Student: Which surface of the target does this minibinder cover?

Tutor: It covers a stretch of beta sheet and a neighboring helix on a protein of the polyketide cyclase / dehydrase and lipid transport family. All structures and binding effects here are predictions, so experiments might disagree.

Student: The target sequence is: MPDRAASFDVKACEVRYYGPHRLIPGRVTGVVRVIVEESFMGNLSRYHLDLKVKADVGSVPAAQVRTALLGHAAHQLNRLKARHTDRLPVAAE

The 80-residue starting binder is: SVLRRAKRIIARHLRRNPLVSRSTMLELISMLKRLAARQKSKKDRMAVLHHISFMEAMILEALGPGDGNKVRISMDPNAQ

Folding the sequences together gives this model.
């Protein structure tokens, strides 16, 4: 019974663009578009959001830069997921 | 259902304000709190408050700590 428990699922995650950090050599900043779905009490909500992320990559191929940016975005989403599922006050009556 | 009504409020607000700032988020939260306050059922009221909590956490995570930041967010109003 998925009563008060929210579930949170990342459906897609894509680096839209990135570039070198203005001030810090070896750091890139970028935007990762994510599609997340929240299911709560039988209701599904789907969001598309652009996450600003940073990664210290030094001098690596583009594929590794994209992987690093996606990893940071996943970390942000995992923190959100953990915080939201850690028994936040919900209408459990 | 109240959650369906909340989703429509969110979707309409985000469609009108796709670049979400801290102030845009607060306006949305205010609208949803008014919806929650009108509910006769404690169950329905808390369900809306739960959804507000998720929305707030998601948007704040996306905005980050800086003032004046904006984040592009959209929602499918009929995903269900």
């Amino acid at each position: 019974m998925p009563d008060r428990a929210a579930s949170f699922d990342v459906k897609a995650c894509e680096v839209r663009y990135y570039g070198p950090h203005r001030l810090i050599p070896g750091r890139v900043t970028g935007v990762v578009r994510v599609i997340v779905e929240e299911s709560f009490m039988g209701n599904l909500s789907r969001y598309h959001l652009d996450l600003k992320v940073k990664a210290d990559v030094g001098s690596v191929p583009a594929a590794q830069v994209r992987t690093a940016l996606l990893g940071h975005a996943a970390h942000q989403l995992n923190r959100l997921k953990a915080r939201h599922t850690d028994r936040l006050p919900v209408a459990a009556e | 259902s109240v959650l369906r009504r909340a989703k429509r409020i969110i979707a309409r607000h985000l469609r009108r304000n796709p670049l979400v700032s801290r102030s845009t988020m607060l306006e949305l939260i205010s609208m949803l709190k008014r919806l929650a306050a009108r509910q006769k059922s404690k169950k329905d009221r808390m369900a809306v408050l739960h959804h507000i909590s998720f929305m707030e956490a998601m948007i704040l995570e996306a905005l980050g700590p800086g003032d004046g930041n904006k984040v592009r967010i959209s929602m499918d109003p009929n995903a269900q």

In the binder, Lys43 touches target Met41, Ala47 touches target Phe40, and Met58 lies against target Tyr47, Leu49 and Leu80. Would K43N/A47L/M58W bind less well?

Tutor: No, it is predicted to bind about as well, so the start remains the running best. Trp58 trades target Tyr47 for Leu51, and Leu47 shifts to target Met41, perhaps an even exchange.

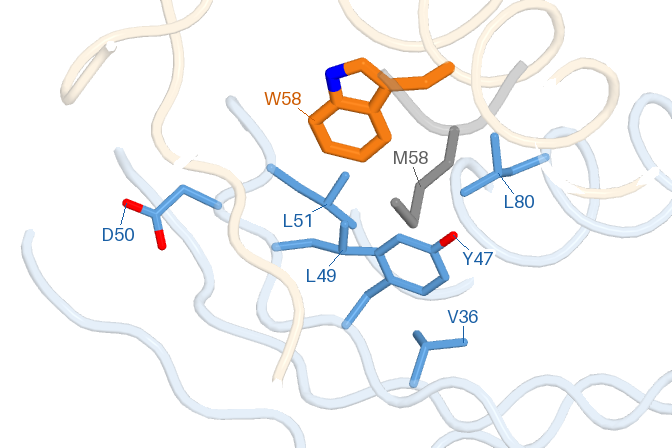
M58W, with the old side chain gray, the new one orange, and target residues including Tyr47, Leu49 and Leu51 blue. Here and below, any dashes link polar atoms that lie close in one sampled model; the text goes by what most predictions agree on, which may be fewer bonds.

Student: Binder Glu61 touches target Gln76 and pairs with Arg83, while binder Asp76 pairs with target Arg46. What's the verdict on E61S/D76E?

Tutor: No real predicted change, so it is set aside. Hydrogen bonds to target Arg83, Leu80 and His48 may offset the two lost salt bridges.

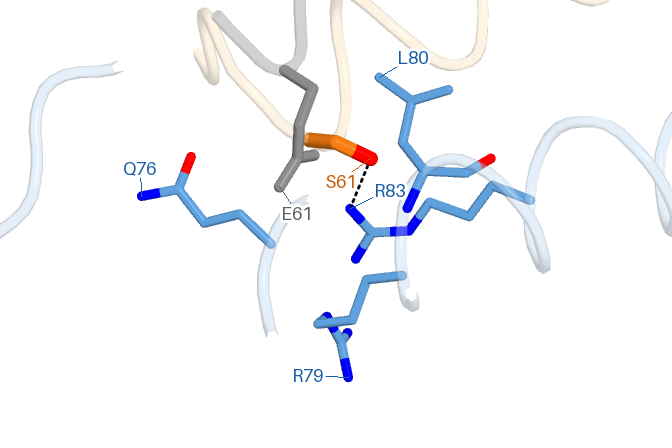
E61S beside target Gln76, Leu80 and Arg83.

Student: Is K7I/K43R/F54H a downgrade? Binder Lys7 hydrogen-bonds to target Leu44's backbone, Lys43 touches target Met41, and Phe54 nestles among target Phe8, Glu38, Tyr47 and His84.

Tutor: Yes, a large predicted downgrade, with no reliable bound arrangement. Polar histidine may suit that aromatic pocket poorly, though any of the replacements could contribute.

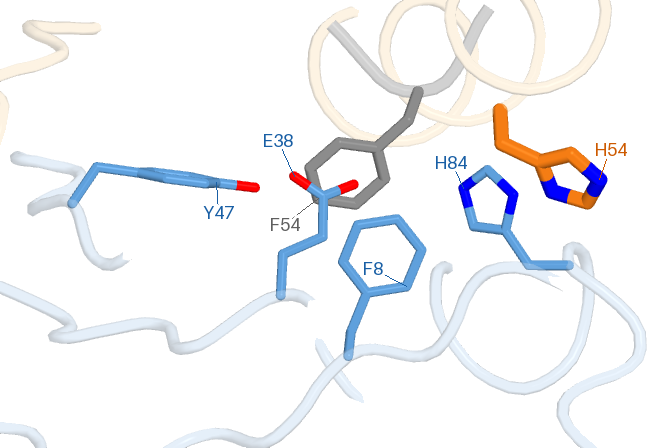
F54H among target Phe8, Glu38, Tyr47 and His84.

Student: Binder Arg72 pairs backbones with target Asp50. Binder Ala79 and Gln80 graze target Leu44, the former also Arg46. Where does R72K/A79L/Q80M land?

Tutor: On par in the predictions, and it isn't kept. Leu79 settles against target Leu44 and Arg46, while Lys72 preserves the backbone bond, which needs no particular side chain.

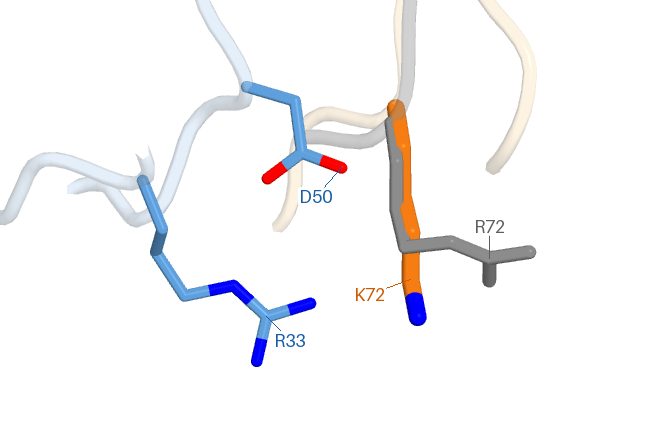
R72K near target Arg33 and Asp50.

Student: Should I expect I10L/H50N/A62R to leave binding intact? Binder His50 rests on target Phe40, Ile10 brushes target Tyr47, and Ala62 brushes target Leu49 and Leu51.

Tutor: Expect a change, much for the worse. No dependable complex emerges. Losing the ring or putting a charge beside leucines might be responsible.

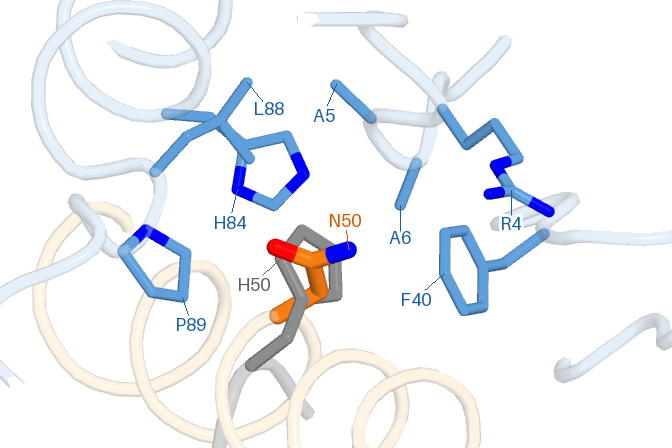
H50N near target Phe40, His84 and Leu88.

Student: Can I order A47I/E61A without losing binding? Binder Ala47 touches target Phe40, and Glu61 engages target Gln76 and Arg83.

Tutor: Yes, predicted binding improves, making this the running best. Ile47 spans target Phe40 and Met41, while Ala61 loses the salt bridge but bonds to target Gln76 through its backbone. Added hydrophobic burial may help, though neither replacement is isolated.

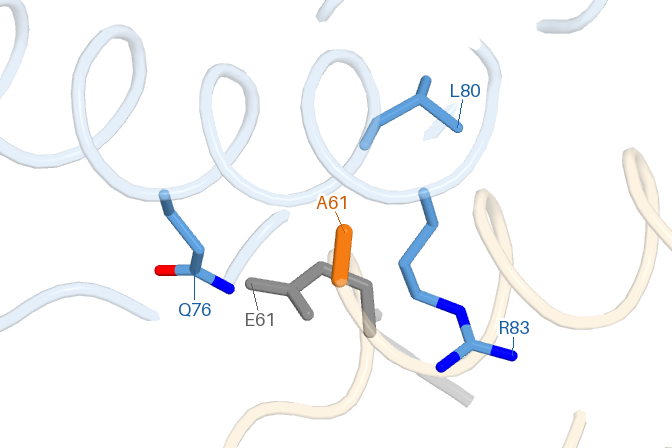
E61A beside target Gln76, Leu80 and Arg83.

Student: Would L3I/L14K/A61G bind less well than that? Binder Leu3 touches target Phe40 and Asn43, Leu14 touches target Tyr47, and Ala61 has that backbone bond.

Tutor: Yes, far less well by prediction, with no trustworthy placement. Lysine may bury a charge, and glycine may loosen the helix.

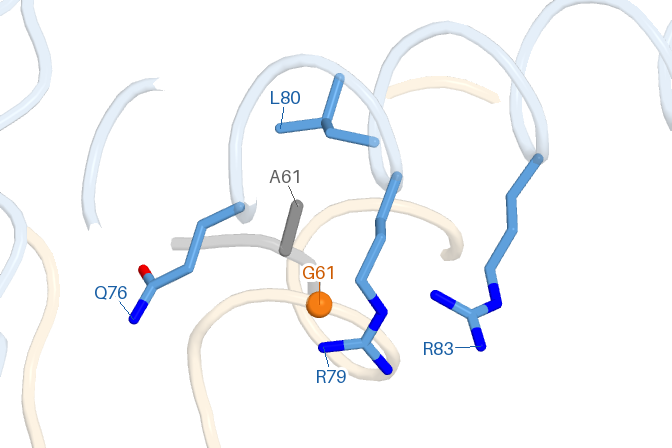
A61G near target Gln76, Arg79 and Leu80.

Student: Binder His51 leans on target Phe40, and Ala57 just reaches target Leu80. What's the verdict on H51I/A57Y?

Tutor: Unfavorable: weaker predicted binding. Tyr57 reaches target Phe8, Leu80, Lys81 and His84, but binder Ile51 and Leu3 lose target Phe40. The bulky tyrosine may shift the helix.

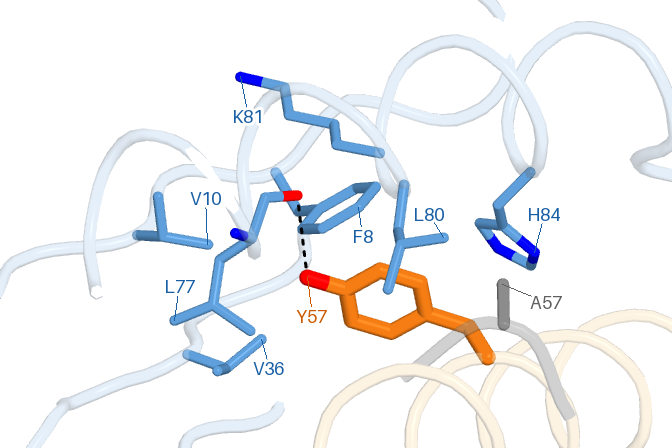
A57Y among target Phe8, Leu80, Lys81 and His84.

Student: Binder His50 hydrogen-bonds to target Glu38 and touches Phe40, while binder Met55 touches target Tyr47. Is H50W/M55V a downgrade?

Tutor: No, a predicted lateral move, which isn't kept. Trp50 spreads onto target Ala6 and Leu88 while the shorter Val55 loses contact, so the effects may cancel.

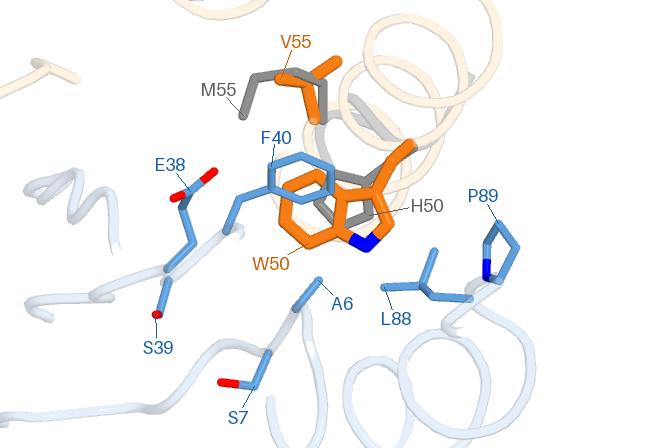
H50W/M55V with target Ala6, Glu38, Phe40 and Leu88.

Student: Where does K7Q/M46I/G64A land? Binder Lys7 hydrogen-bonds to target Leu44 and Ser45; binder Met46 and Gly64 lack lasting contacts.

Tutor: Far below the running best, as modelled. Gln7 keeps only the Ser45 bond, and binder Leu3 and His51 leave target Phe40. Lysine may anchor this end, though losing a flexible loop glycine could also matter.

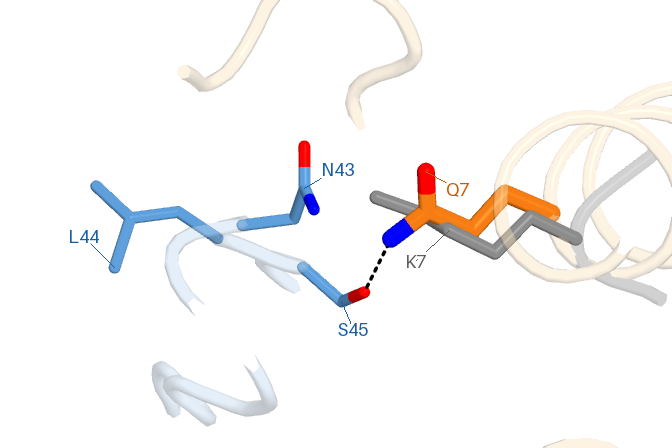
K7Q beside target Asn43, Leu44 and Ser45.

Student: Binder Ala61 and Ser74 make backbone bonds to target Gln76 and His48 respectively, and Ile73 touches target Leu49. Should A61E/I73M/S74K change binding?

Tutor: It is expected to leave it intact, and the running best stays. All three still contact the same partners. Restoring glutamate without evident cost hints that binder Ile47 matters more than Ala61.

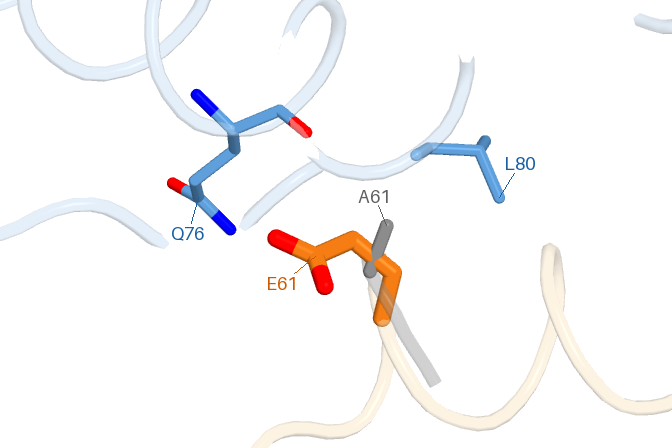
A61E beside target Gln76 and Leu80.

Student: Can I safely order H50F/M55F/S74K? Binder His50 contacts target Glu38 and Phe40, Met55 meets target Tyr47, and Ser74 pairs with target His48.

Tutor: Yes, predicted binding holds steady, though the design isn't carried forward. Phe50 gives up a hydrogen bond but reaches target His84 and Leu88, and Phe55 keeps target Tyr47. Both sites seem to accept rings.

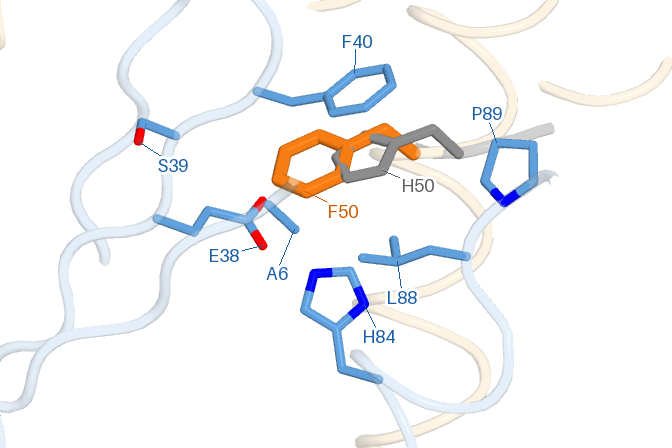
H50F among target Glu38, Phe40, His84 and Leu88.

Student: Would H50I/K70E/M75K bind less well? Binder His50 has those same partners, Lys70 skims target Lys52, and Met75 lies on target Tyr47.

Tutor: Yes, predicted binding is far weaker, and the placement too uncertain to read contacts. Removing the ring or replacing a hydrophobic methionine with a charge could explain it.

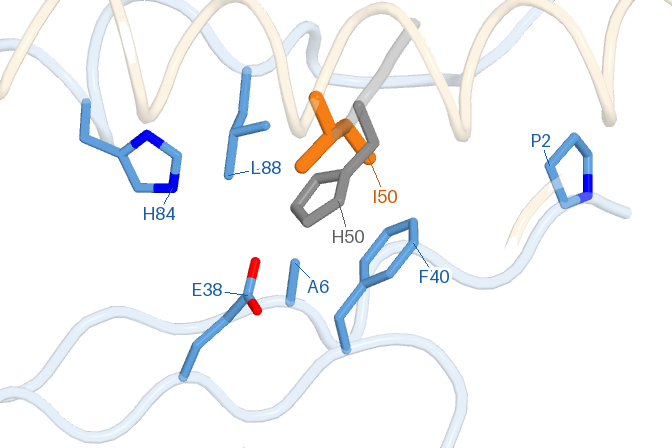
H50I near target Glu38, Phe40 and His84.

Student: Binder Ala57 grazes target Leu80, and binder Leu60 has no consistent partner. What's the verdict on A57G/L60D?

Tutor: Favorable: stronger predicted binding, and a new running best. Asp60 forms a salt bridge with target Arg83, and binder Ala62 and Val71 engage target Lys52. Charge pairing is a plausible cause, though tiny Gly57 may also let the helices settle together.

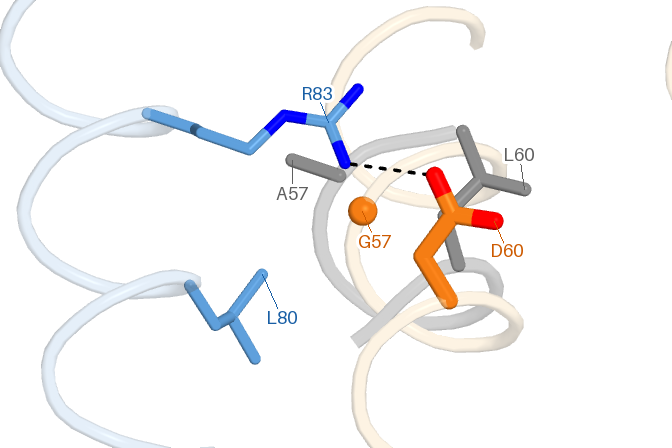
A57G/L60D beside target Leu80 and Arg83.

Student: Is K43Q/S74D a downgrade from there? Binder Lys43 lightly touches target Met41, and Ser74 pairs backbones with target His48.

Tutor: Yes, a predicted downgrade. Asp74 keeps the pairing, but Gln43 disengages and binder Ala62 loses its bond to target Lys52. Aspartate generally suits strands poorly, which may contribute.

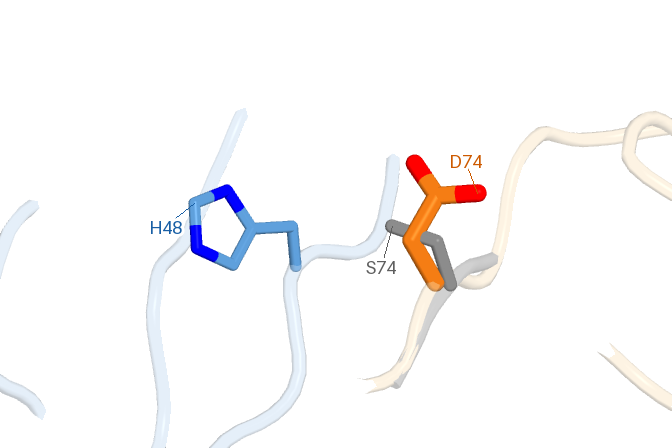
S74D beside target His48.

Student: Binder Met58 touches target Tyr47 and Leu49, Ile73 touches target Leu49, and Ser74 still pairs with target His48. Where does M58Y/I73M/S74L land?

Tutor: Above the running best in the predictions, so it takes over. Tyr58 lies against target Leu49 and Leu80 and hydrogen-bonds to Asp50's backbone. Met73 adds target Tyr47, and Leu74 keeps the pairing. Together they probably cover the hydrophobic patch better.

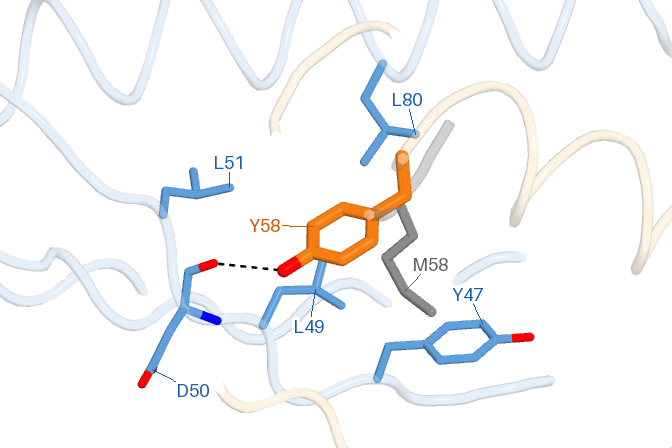
M58Y among target Tyr47, Leu49, Asp50 and Leu80.

Student: Should I expect L3A/A62I/L74S to change binding? Binder Leu3 touches target Asn43, Ala62 hardly reaches target Leu51 and Gln76, and Leu74 pairs with target His48.

Tutor: Yes, the predicted change is for the better, and it is kept. Ile62 now rests against target Leu51 and Gln76, plausibly filling space alanine leaves empty. Ala3 only skims target Asn43, and Ser74 retains the pairing. Binder Tyr58 loses its hydrogen bond, so that bond seems dispensable.

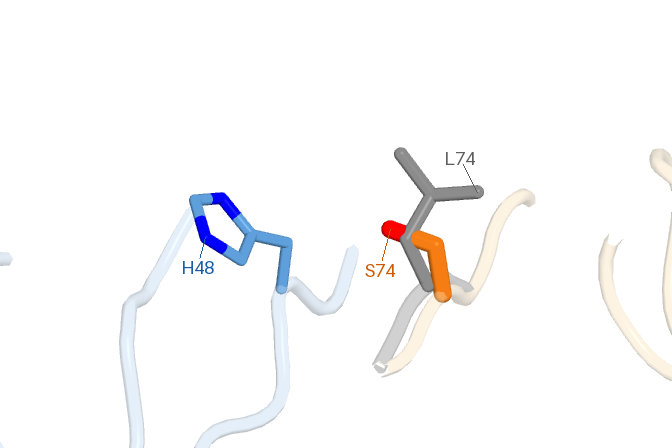
L74S beside target His48.

Student: Which design is best overall?

Tutor: That one, carrying L3A/A47I/A57G/M58Y/L60D/E61A/A62I/I73M. It is predicted to bind far better than the start, with a confidently modelled interface.

Its sequence is: SVARRAKRIIARHLRRNPLVSRSTMLELISMLKRLAARQKSKKDRMIVLHHISFMEGYIDAILGPGDGNKVRMSMDPNAQ

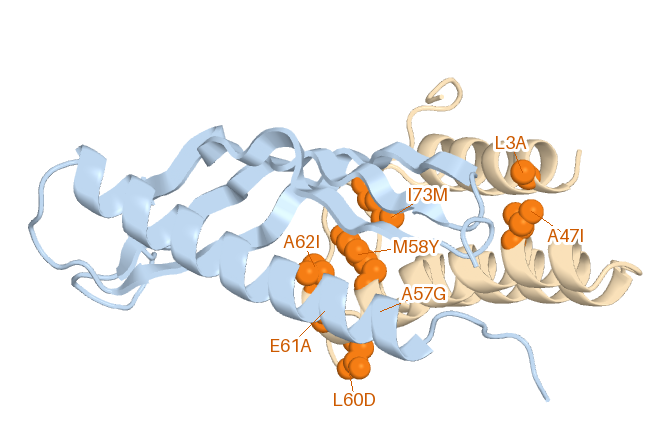
The final complex, with the target pale blue, the binder pale orange and side chains differing from the start as orange spheres.

Student: So what does this target want from a binder?

Tutor: The predictions favor a largely hydrophobic helix face: Phe54 among target Phe8, Tyr47 and His84, Tyr58 on target Leu49 and Leu80, Ile62 on target Leu51, Ile47 by target Asn43, and a ring at position 50 against target Phe40. At the edges, they favor Asp60 pairing with target Arg83 and Arg87, and Lys7 bonding to target Leu44.

They also favor binder positions 72, 74 and 76 pairing backbones with target Asp50, His48 and Arg46, with binder Met73 and Met75 covering target Tyr47.

Designs fare worse with charges at binder positions 14, 62 or 75, aspartate at 74, bulk at 57, or the loss of Lys7, Phe54 or the ring at 50. Since the replacements come in groups, each preference remains an inference.